# An antibody Fv against a Sphingobacterium glutaredoxin

A loop arginine stood out in the site on this Sphingobacterium glutaredoxin, with acidic and aromatic side chains of the starting antibody Fv gathered around it. Nearby lay a short helix mixing hydrophobic and charged residues, and beyond that a pair of glutamates.

Target: MARIIKFEKNDCAPCAQVSAYLDQKGIQYETINPFDQPELAVKFKVRTVPTVIVLEDEEIKSRIIGFKPEELASIAQ

Starting Fv: VH: QVQLQETGGGLVQPGASMKLSCKASGFTFTDNFVYWVRQRPGQGLEWVAWIHISFNLKDYNDKVKGRATITRDTSSNTAYLQMSSLTSEDTAVYYCARDEGTPYYWGQGTTVTVSS VL: DIVLTQTPLTLPVSPGQRATISCRASQSPGPLSPMLRQWYQQKPGQPPKLLVYWGTKLASGVPARFSGSGSGTDFTLTIHPVEPEDFATYFCQQVASRSYTFGGGTKLEIK

Co-folded model of the target and the binder:
């Protein structure tokens, strides 16, 4: 089963755009703020926000950096 | 090839300061995570401090908080651990390590001995 | 801070047998906590060597006789069969709440 994780921070316009996209598509996701949980940013090799990780069977299947609707669309499939 | 080399250990007097260096080769420090782990004689492993370069974050074990500073110099691919007010409890082998999703890379360690 | 209780402290085994080392976290750091778990081997005078990362994944060059597993707050390292070169000290690690906590260690000894 795929888990969708969005790395974000407060007051981040492109983070909000990613959330709006995912919410509109009915995609459920977990949120992580790397300033609160930097250990997870290290483990997923996340260096900027927003970054969306698609995790399946403890493997990273997709990494979407920034607000990229064309790449985010592949999650709904 | 990725390598880490610690320097700056040696014999120091109680109350003194030290500055340990961790030089990296085979990668850059931009967006990298570096941490220090120490091991007292005959004891287990204890993390000391870490620095996350991309998010400009750092933290310290409570045992060293207030007297330790971790920094980096990206131009020389070197991270530093500076500690003041040393006591015999700080006598240990100090390792630096990196975590790039997995903590594969460990240095050989540098020994700090604090004795009167 | 999270506390890791590692058992046993000393584990006598004969080559060819199965060794199981347990680590218990004082609290669950969250649903991604298995991905923040490592196991290390250390021989005298050497730095720690990574064996298992993300709870279950073998580090490069680590033989298949090593395996990591876990459920909830408990996670284990299994060695089967034990080989003569496996006698060493083993440390668990759980990264949680900005801390890189290690267990106290288990010395695997020849029986």
């Amino acid at each position: 089963m795929a888990r969708i994780i969005k790395f974000e921070k407060n007051d981040c316009a492109p983070c909000a755009q990613v959330s709006a996209y995912l919410d509109q598509k009915g995609i459920q996701y977990e949120t992580i703020n790397p300033f609160d949980q930097p250990e997870l940013a290290v483990k997923f090799k996340v260096r900027t926000v927003p970054t969306v990780i698609v995790l399946e069977d403890e493997e990273i299947k997709s990494r979407i950096i920034g607000f990229k609707p064309e790449e985010l669309a592949s999650i709904a499939q | 090839q990725v390598q880490l080399q610690e320097t700056g250990g040696g014999l120091v007097q109680p109350g003194a300061s030290m500055k340990l260096s961790c030089k990296a080769s085979g990668f850059t420090f931009t967006d990298n995570f570096v941490y220090w782990v120490r091991q007292r004689p005959g004891q287990g492993l204890e993390w000391v401090a870490w620095i996350h370069i991309s998010f400009n974050l750092k933290d310290y074990n409570d045992k060293v908080k207030g007297r330790a500073t971790i920094t980096r110099d990206t131009s020389s691919n070197t991270a530093y651990l500076q500690m003041s007010s040393l006591t015999s409890e700080d006598t240990a082998v100090y390792y630096c390590a990196r975590d790039e999703g997995t903590p594969y890379y460990w240095g050989q360690g540098t020994t700090v001995t604090v004795s009167s | 801070d999270i506390v890791l209780t590692q058992t046993p402290l000393t584990l006598p085994v004969s080559p060819g047998q199965r060794a199981t080392i347990s680590c218990r976290a004082s609290q669950s750091p969250g649903p991604l906590s298995p991905m923040l778990r490592q196991w290390y081997q250390q021989k005298p005078g050497q730095p720690p060597k990574l064996l298992v990362y993300w709870g279950t994944k073998l580090a490069s060059g680590v033989p298949a006789r090593f395996s990591g597993s876990g459920s909830g707050t408990d996670f284990t390292l299994t060695i089967h069969p034990v080989e003569p070169e496996d006698f060493a000290t083993y440390f668990c690690q759980q990264v949680a709440s900005r801390s890189y906590t290690f267990g106290g260690g288990t010395k695997l000894e020849i029986k």

All structures and changes in binding described here were computed, and none was measured. Binder residues carry a VH or VL label and are numbered sequentially along each chain, while unlabelled residues belong to the target.

## CDR-H2 and CDR-L1

VH H52Y with VH G101D gave a better predicted binder than the start. The CDR-H2 histidine had only grazed P38, A41, V42 and V46. Tyrosine lay against A41 and V42 and hydrogen-bonded to the backbone of A41 and V46, a good use of its longer reach and hydroxyl. The new CDR-H3 aspartate merely brushed K45, while VH E100 gained contact with that lysine and VH D99 left V42. Tyrosine seemed the likelier contributor, but the swaps were not separated. Both entered the working design.

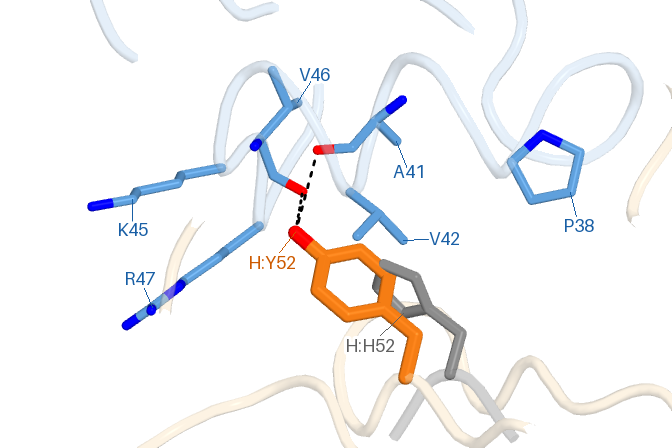
VH H52Y, with the old side chain gray, the new one orange, and target residues P38, A41, V42, K45, V46 and R47 blue. Here and below, any dashes link polar atoms that lie close in one sampled model; the discussion ignores those that don't recur across predictions.

VL S33T left predicted binding about the same. Neither serine nor threonine at this CDR-L1 position held a steady target contact, so the added methyl presumably had little to act on. VH E100 lost its contact with K45 at no evident cost. The working design kept serine.

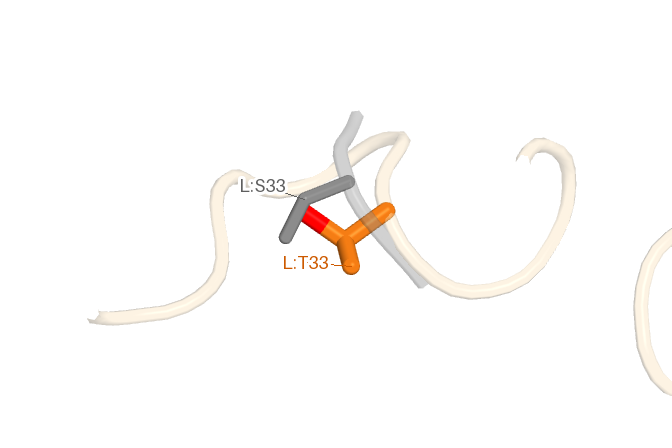
VL S33T, with no target residue near enough to draw.

The predicted effect of VH L57M was negative. Leucine in CDR-H2 had rested on F35 and P38, and methionine reached these and P34 as well. The contacts therefore did not explain the decline, although a flexible, unbranched chain may cost more to hold in place. Leucine stayed.

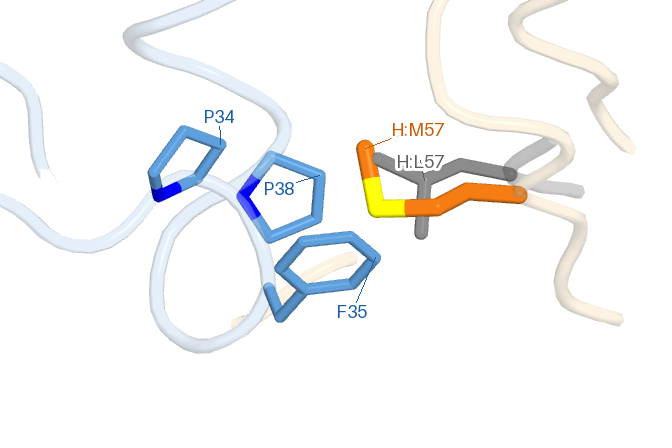
VH L57M beside target residues P34, F35 and P38.

The design pairing VH L57V with VL L32S was expected to be a much weaker binder. The VH leucine had covered F35 and P38, and the VL leucine, in CDR-L1, had sat against R3, L40 and F44. The variant could not be placed reliably, leaving its contacts unknown. Both swaps removed hydrophobic surface, a plausible cause that could not be assigned to either alone. Neither was kept.

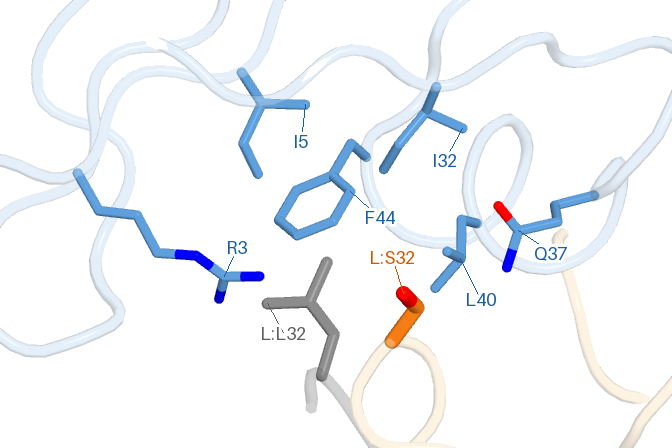
VL L32S among target residues R3, I5, I32, Q37, L40 and F44.

## Around the helix from P38 to F44

VL Y100R made a far poorer predicted binder. The CDR-L3 tyrosine had made only glancing contact with E39 and V42. Arginine formed a salt bridge with E39, but the backbone hydrogen bond from VL R98 to that glutamate disappeared. The new charge pair apparently did not repay the disturbance, perhaps because the ring had supported the loop. The swap was dropped.

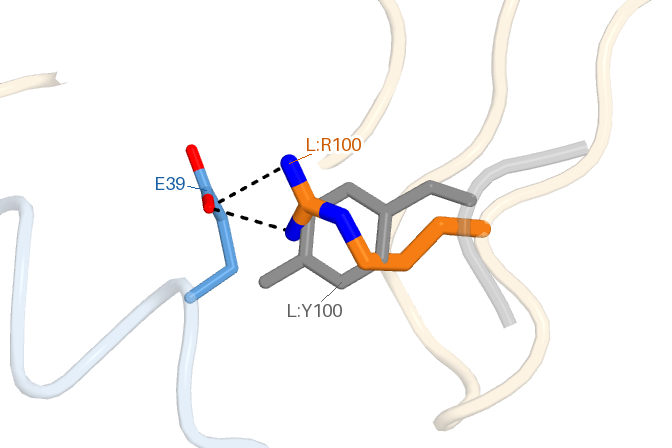
VL Y100R near target residue E39, with the old binder laid onto the new pose.

For VH Y52R, the predicted effect was strongly negative. Tyrosine had combined packing on A41 and V42 with hydrogen bonds to the backbone of A41 and V46, whereas the arginine design yielded no trustworthy pose. Arginine can also donate hydrogen bonds, but a flexible, charged chain probably suited this spot less than a rigid, neutral ring. Tyrosine remained.

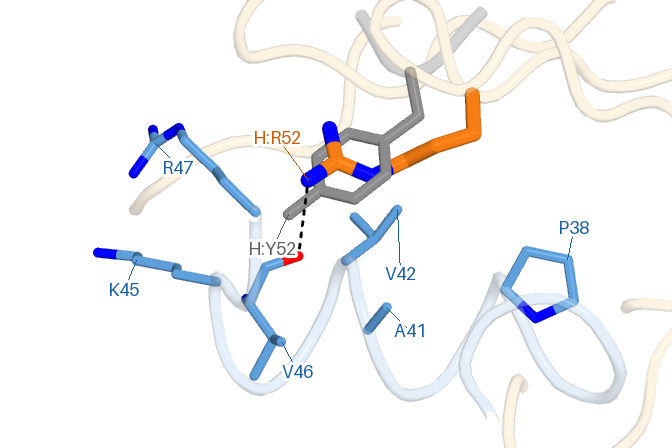
VH Y52R with target residues P38, A41, V42, K45, V46 and R47.

Combining VL L32M and VL A96G produced a much poorer predicted binder. The leucine had leaned on R3, L40 and F44, and the CDR-L3 alanine had scarcely reached E39. No dependable arrangement emerged for the new complex. Methionine may have fitted the patch less well, or glycine may have loosened its loop, and both were discarded.

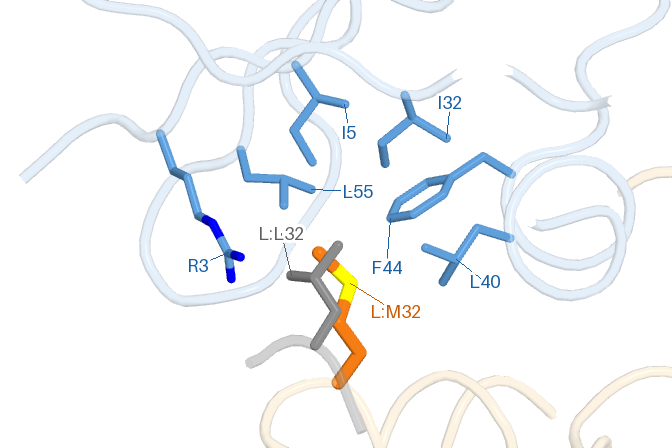
VL L32M among target residues R3, I5, I32, L40, F44 and L55.

## The interface margins and the acidic pair E58 and E59

With VH Y104E, the Fv was expected to be a stronger binder. Neither residue at this CDR-H3 position touched the target consistently. Elsewhere, VL W54 gained contact with E58 and VH E100 lost contact with K45. These changes offered no clear explanation, though extra negative charge may have complemented the basic stretch of K43, K45 and R47 from a distance. The swap joined the working design.

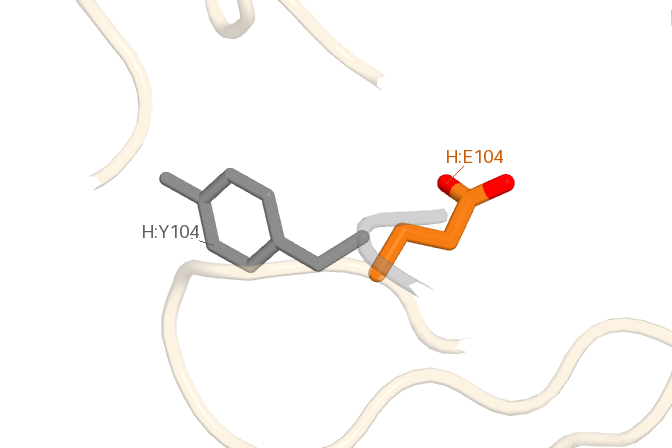
VH Y104E, with no target residue close enough to show.

VL K57I had a large negative predicted effect. The CDR-L2 lysine had formed a salt bridge with E59, while isoleucine found no steady partner. Trading a positive charge for a hydrocarbon beside an acidic patch probably removed a useful attraction, and lysine was retained.

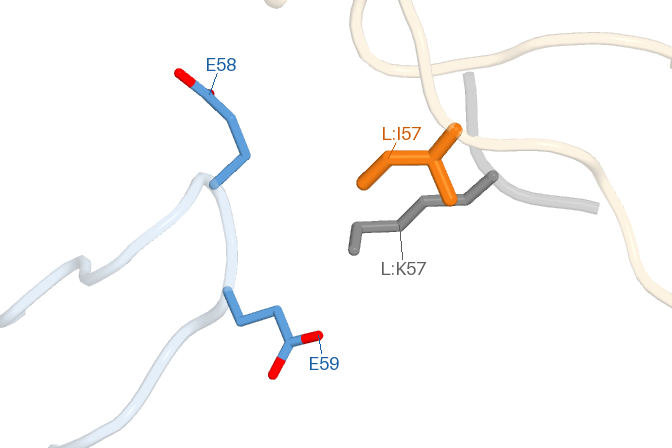
VL K57I beside target residues E58 and E59.

A poorer predicted binder came from VL M35T. Methionine had stretched from CDR-L1 to F44, L55 and E58, but threonine only skimmed E58. Although VL L32 picked up contact with I32, the shorter, more polar side chain seemed unable to fill the space. The working design was unchanged.

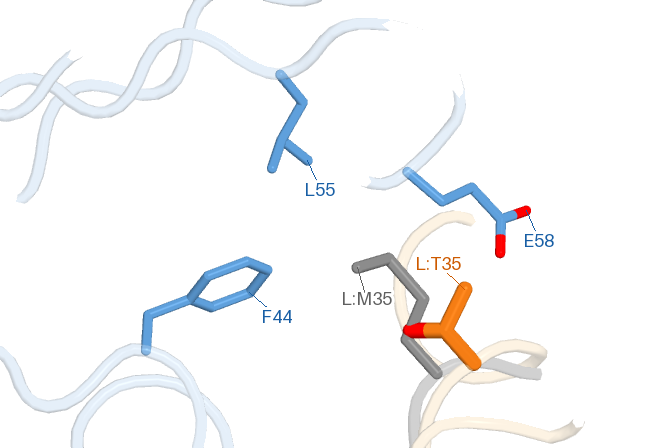
VL M35T with target residues F44, L55 and E58.

## The hydrophobic surfaces

The design carrying VH F55Q and VL L36Q was expected to be a far weaker binder. The CDR-H2 phenylalanine had spanned two target loops, touching P34 and F35 in one and V46 through V49 in the other. The CDR-L1 leucine had lain along L40 and K43. The new pose was too uncertain to read. Polar amides were probably poor substitutes for this nonpolar packing, though the share of each was unknown. Neither swap was carried forward.

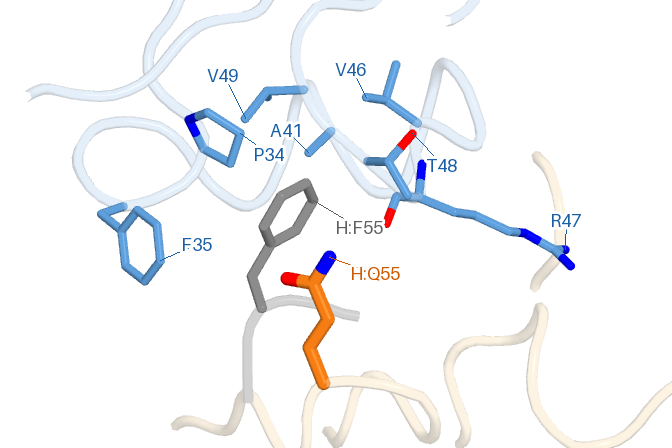
VH F55Q, laid onto the earlier design's pose, with target residues P34, F35, A41 and V46 through V49.

VL M35L together with VL V95F had a positive predicted effect. Leucine kept methionine's contact with E58 but gave up F44 and L55, and VL W54 lost its own contact with E58. In CDR-L3, valine had met only E39, whereas phenylalanine extended across E39, V42 and K43. Broader coverage of the helix was the more obvious explanation, but no design isolated it. Both swaps went into the working design.

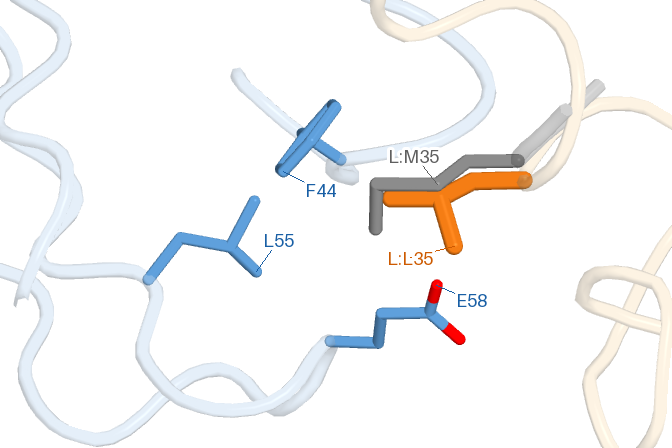
VL M35L beside target residues F44, L55 and E58.

## The basic residues K43, K45 and R47

VH S54A was predicted to be roughly neutral. Alanine sat against R47 as the CDR-H2 serine had, suggesting that the hydroxyl mattered little. Hydrogen bonds from the VH T30 backbone to R47 and from VL R98 to the F35 backbone were lost without a clear penalty. Serine was kept.

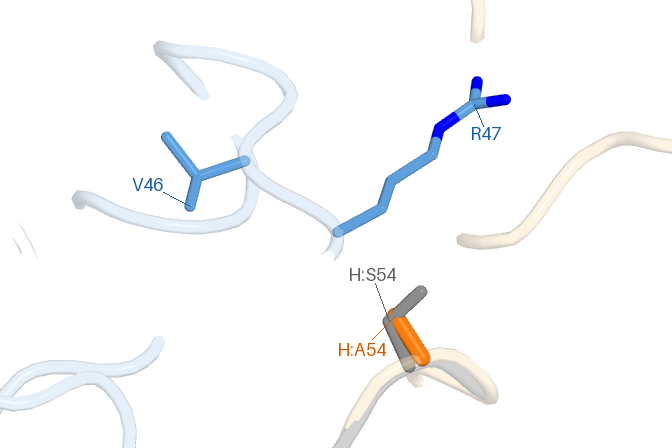
VH S54A next to target residues V46 and R47.

VH D99G plus VH E100S gave a much poorer predicted binder. The aspartate's salt bridge with K43 vanished, and glycine made no lasting contact. The glutamate had hardly touched K45, and its replacement made a backbone hydrogen bond to R47. VH D101 and VL W54 gained packing on K45, and the VL L32 backbone bonded to K43. However, VH T30 lost its bond to R47, VH Y52 its bond to A41, and VL L35 its contact with E58. Stripping negative charge from CDR-H3 opposite a basic surface was a likely cause, possibly compounded by glycine's flexibility. The pair was set aside.

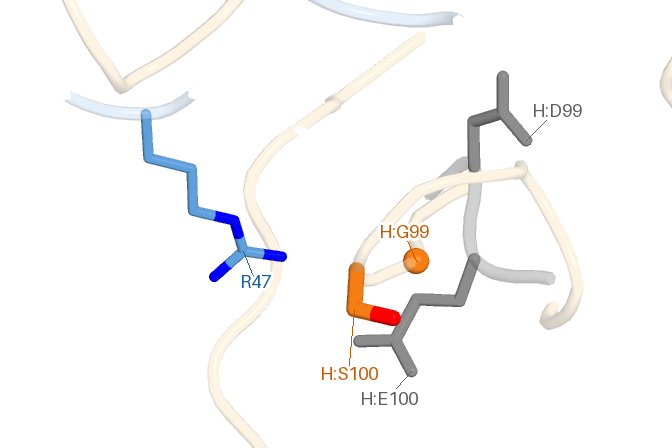
VH D99G and VH E100S with target residue R47, the old binder laid onto the new pose.

The predicted effect of VH F33I with VH S54R was strongly negative. The CDR-H1 phenylalanine had rested on V42, and isoleucine touched both P38 and V42. Arginine brought a positive charge close to R47, where serine had packed. The pose shifted, VH T30 lost its bond to R47, and VH Y52 lost both its bond and its packing with A41. Charge repulsion was a reasonable inference, though loss of the aromatic ring may also have counted. Neither swap was adopted.

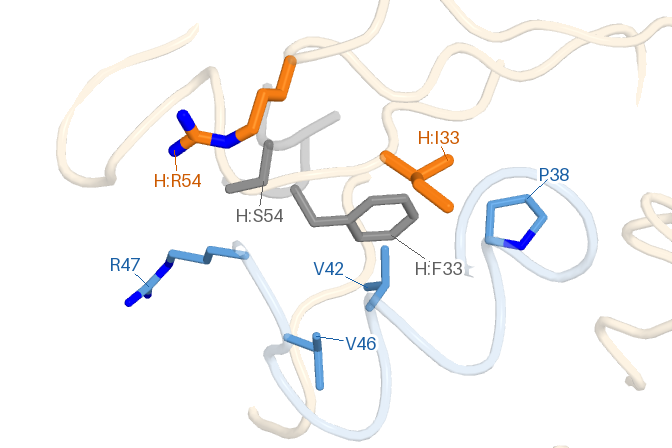
VH F33I and VH S54R with target residues P38, V42, V46 and R47.

## The whole interface

The best design carried VH H52Y, G101D and Y104E with VL M35L and V95F. It was a far better predicted binder than the start, and its interface was modelled with confidence.

Final Fv: VH: QVQLQETGGGLVQPGASMKLSCKASGFTFTDNFVYWVRQRPGQGLEWVAWIYISFNLKDYNDKVKGRATITRDTSSNTAYLQMSSLTSEDTAVYYCARDEDTPEYWGQGTTVTVSS VL: DIVLTQTPLTLPVSPGQRATISCRASQSPGPLSPLLRQWYQQKPGQPPKLLVYWGTKLASGVPARFSGSGSGTDFTLTIHPVEPEDFATYFCQQFASRSYTFGGGTKLEIK

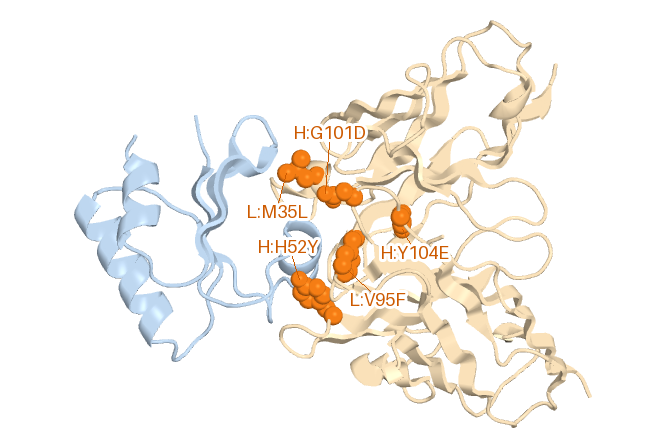
The final complex, with the target pale blue, the binder pale orange and the side chains that differ from the start as orange spheres.

The predictions favored aromatic side chains on the helix and its flanking loops: VH Y52 bonding to the target backbone, VH F55 bridging the loops, and VL F95 lying over E39, V42 and K43. Around them they favored leucines at VH 57, VL 32 and VL 36, and methionine or leucine at VL 35. The evidence for VH 55 and VL 32, 36 and 95, and for leucine at VL 35, came only from paired swaps.

They also favored an acidic CDR-H3, with VH D99 pairing with K43 and VH D101 with K45, and a small, neutral residue at VH 54 beside R47. Lysine was preferred to isoleucine at VL 57, although its bridge to E59 was not among the final contacts. The changes to avoid, by these predictions, were shrinking the hydrophobic contacts or making them polar, removing complementary charges, and placing arginine at VH 52, at VL 100 or, probably, next to R47.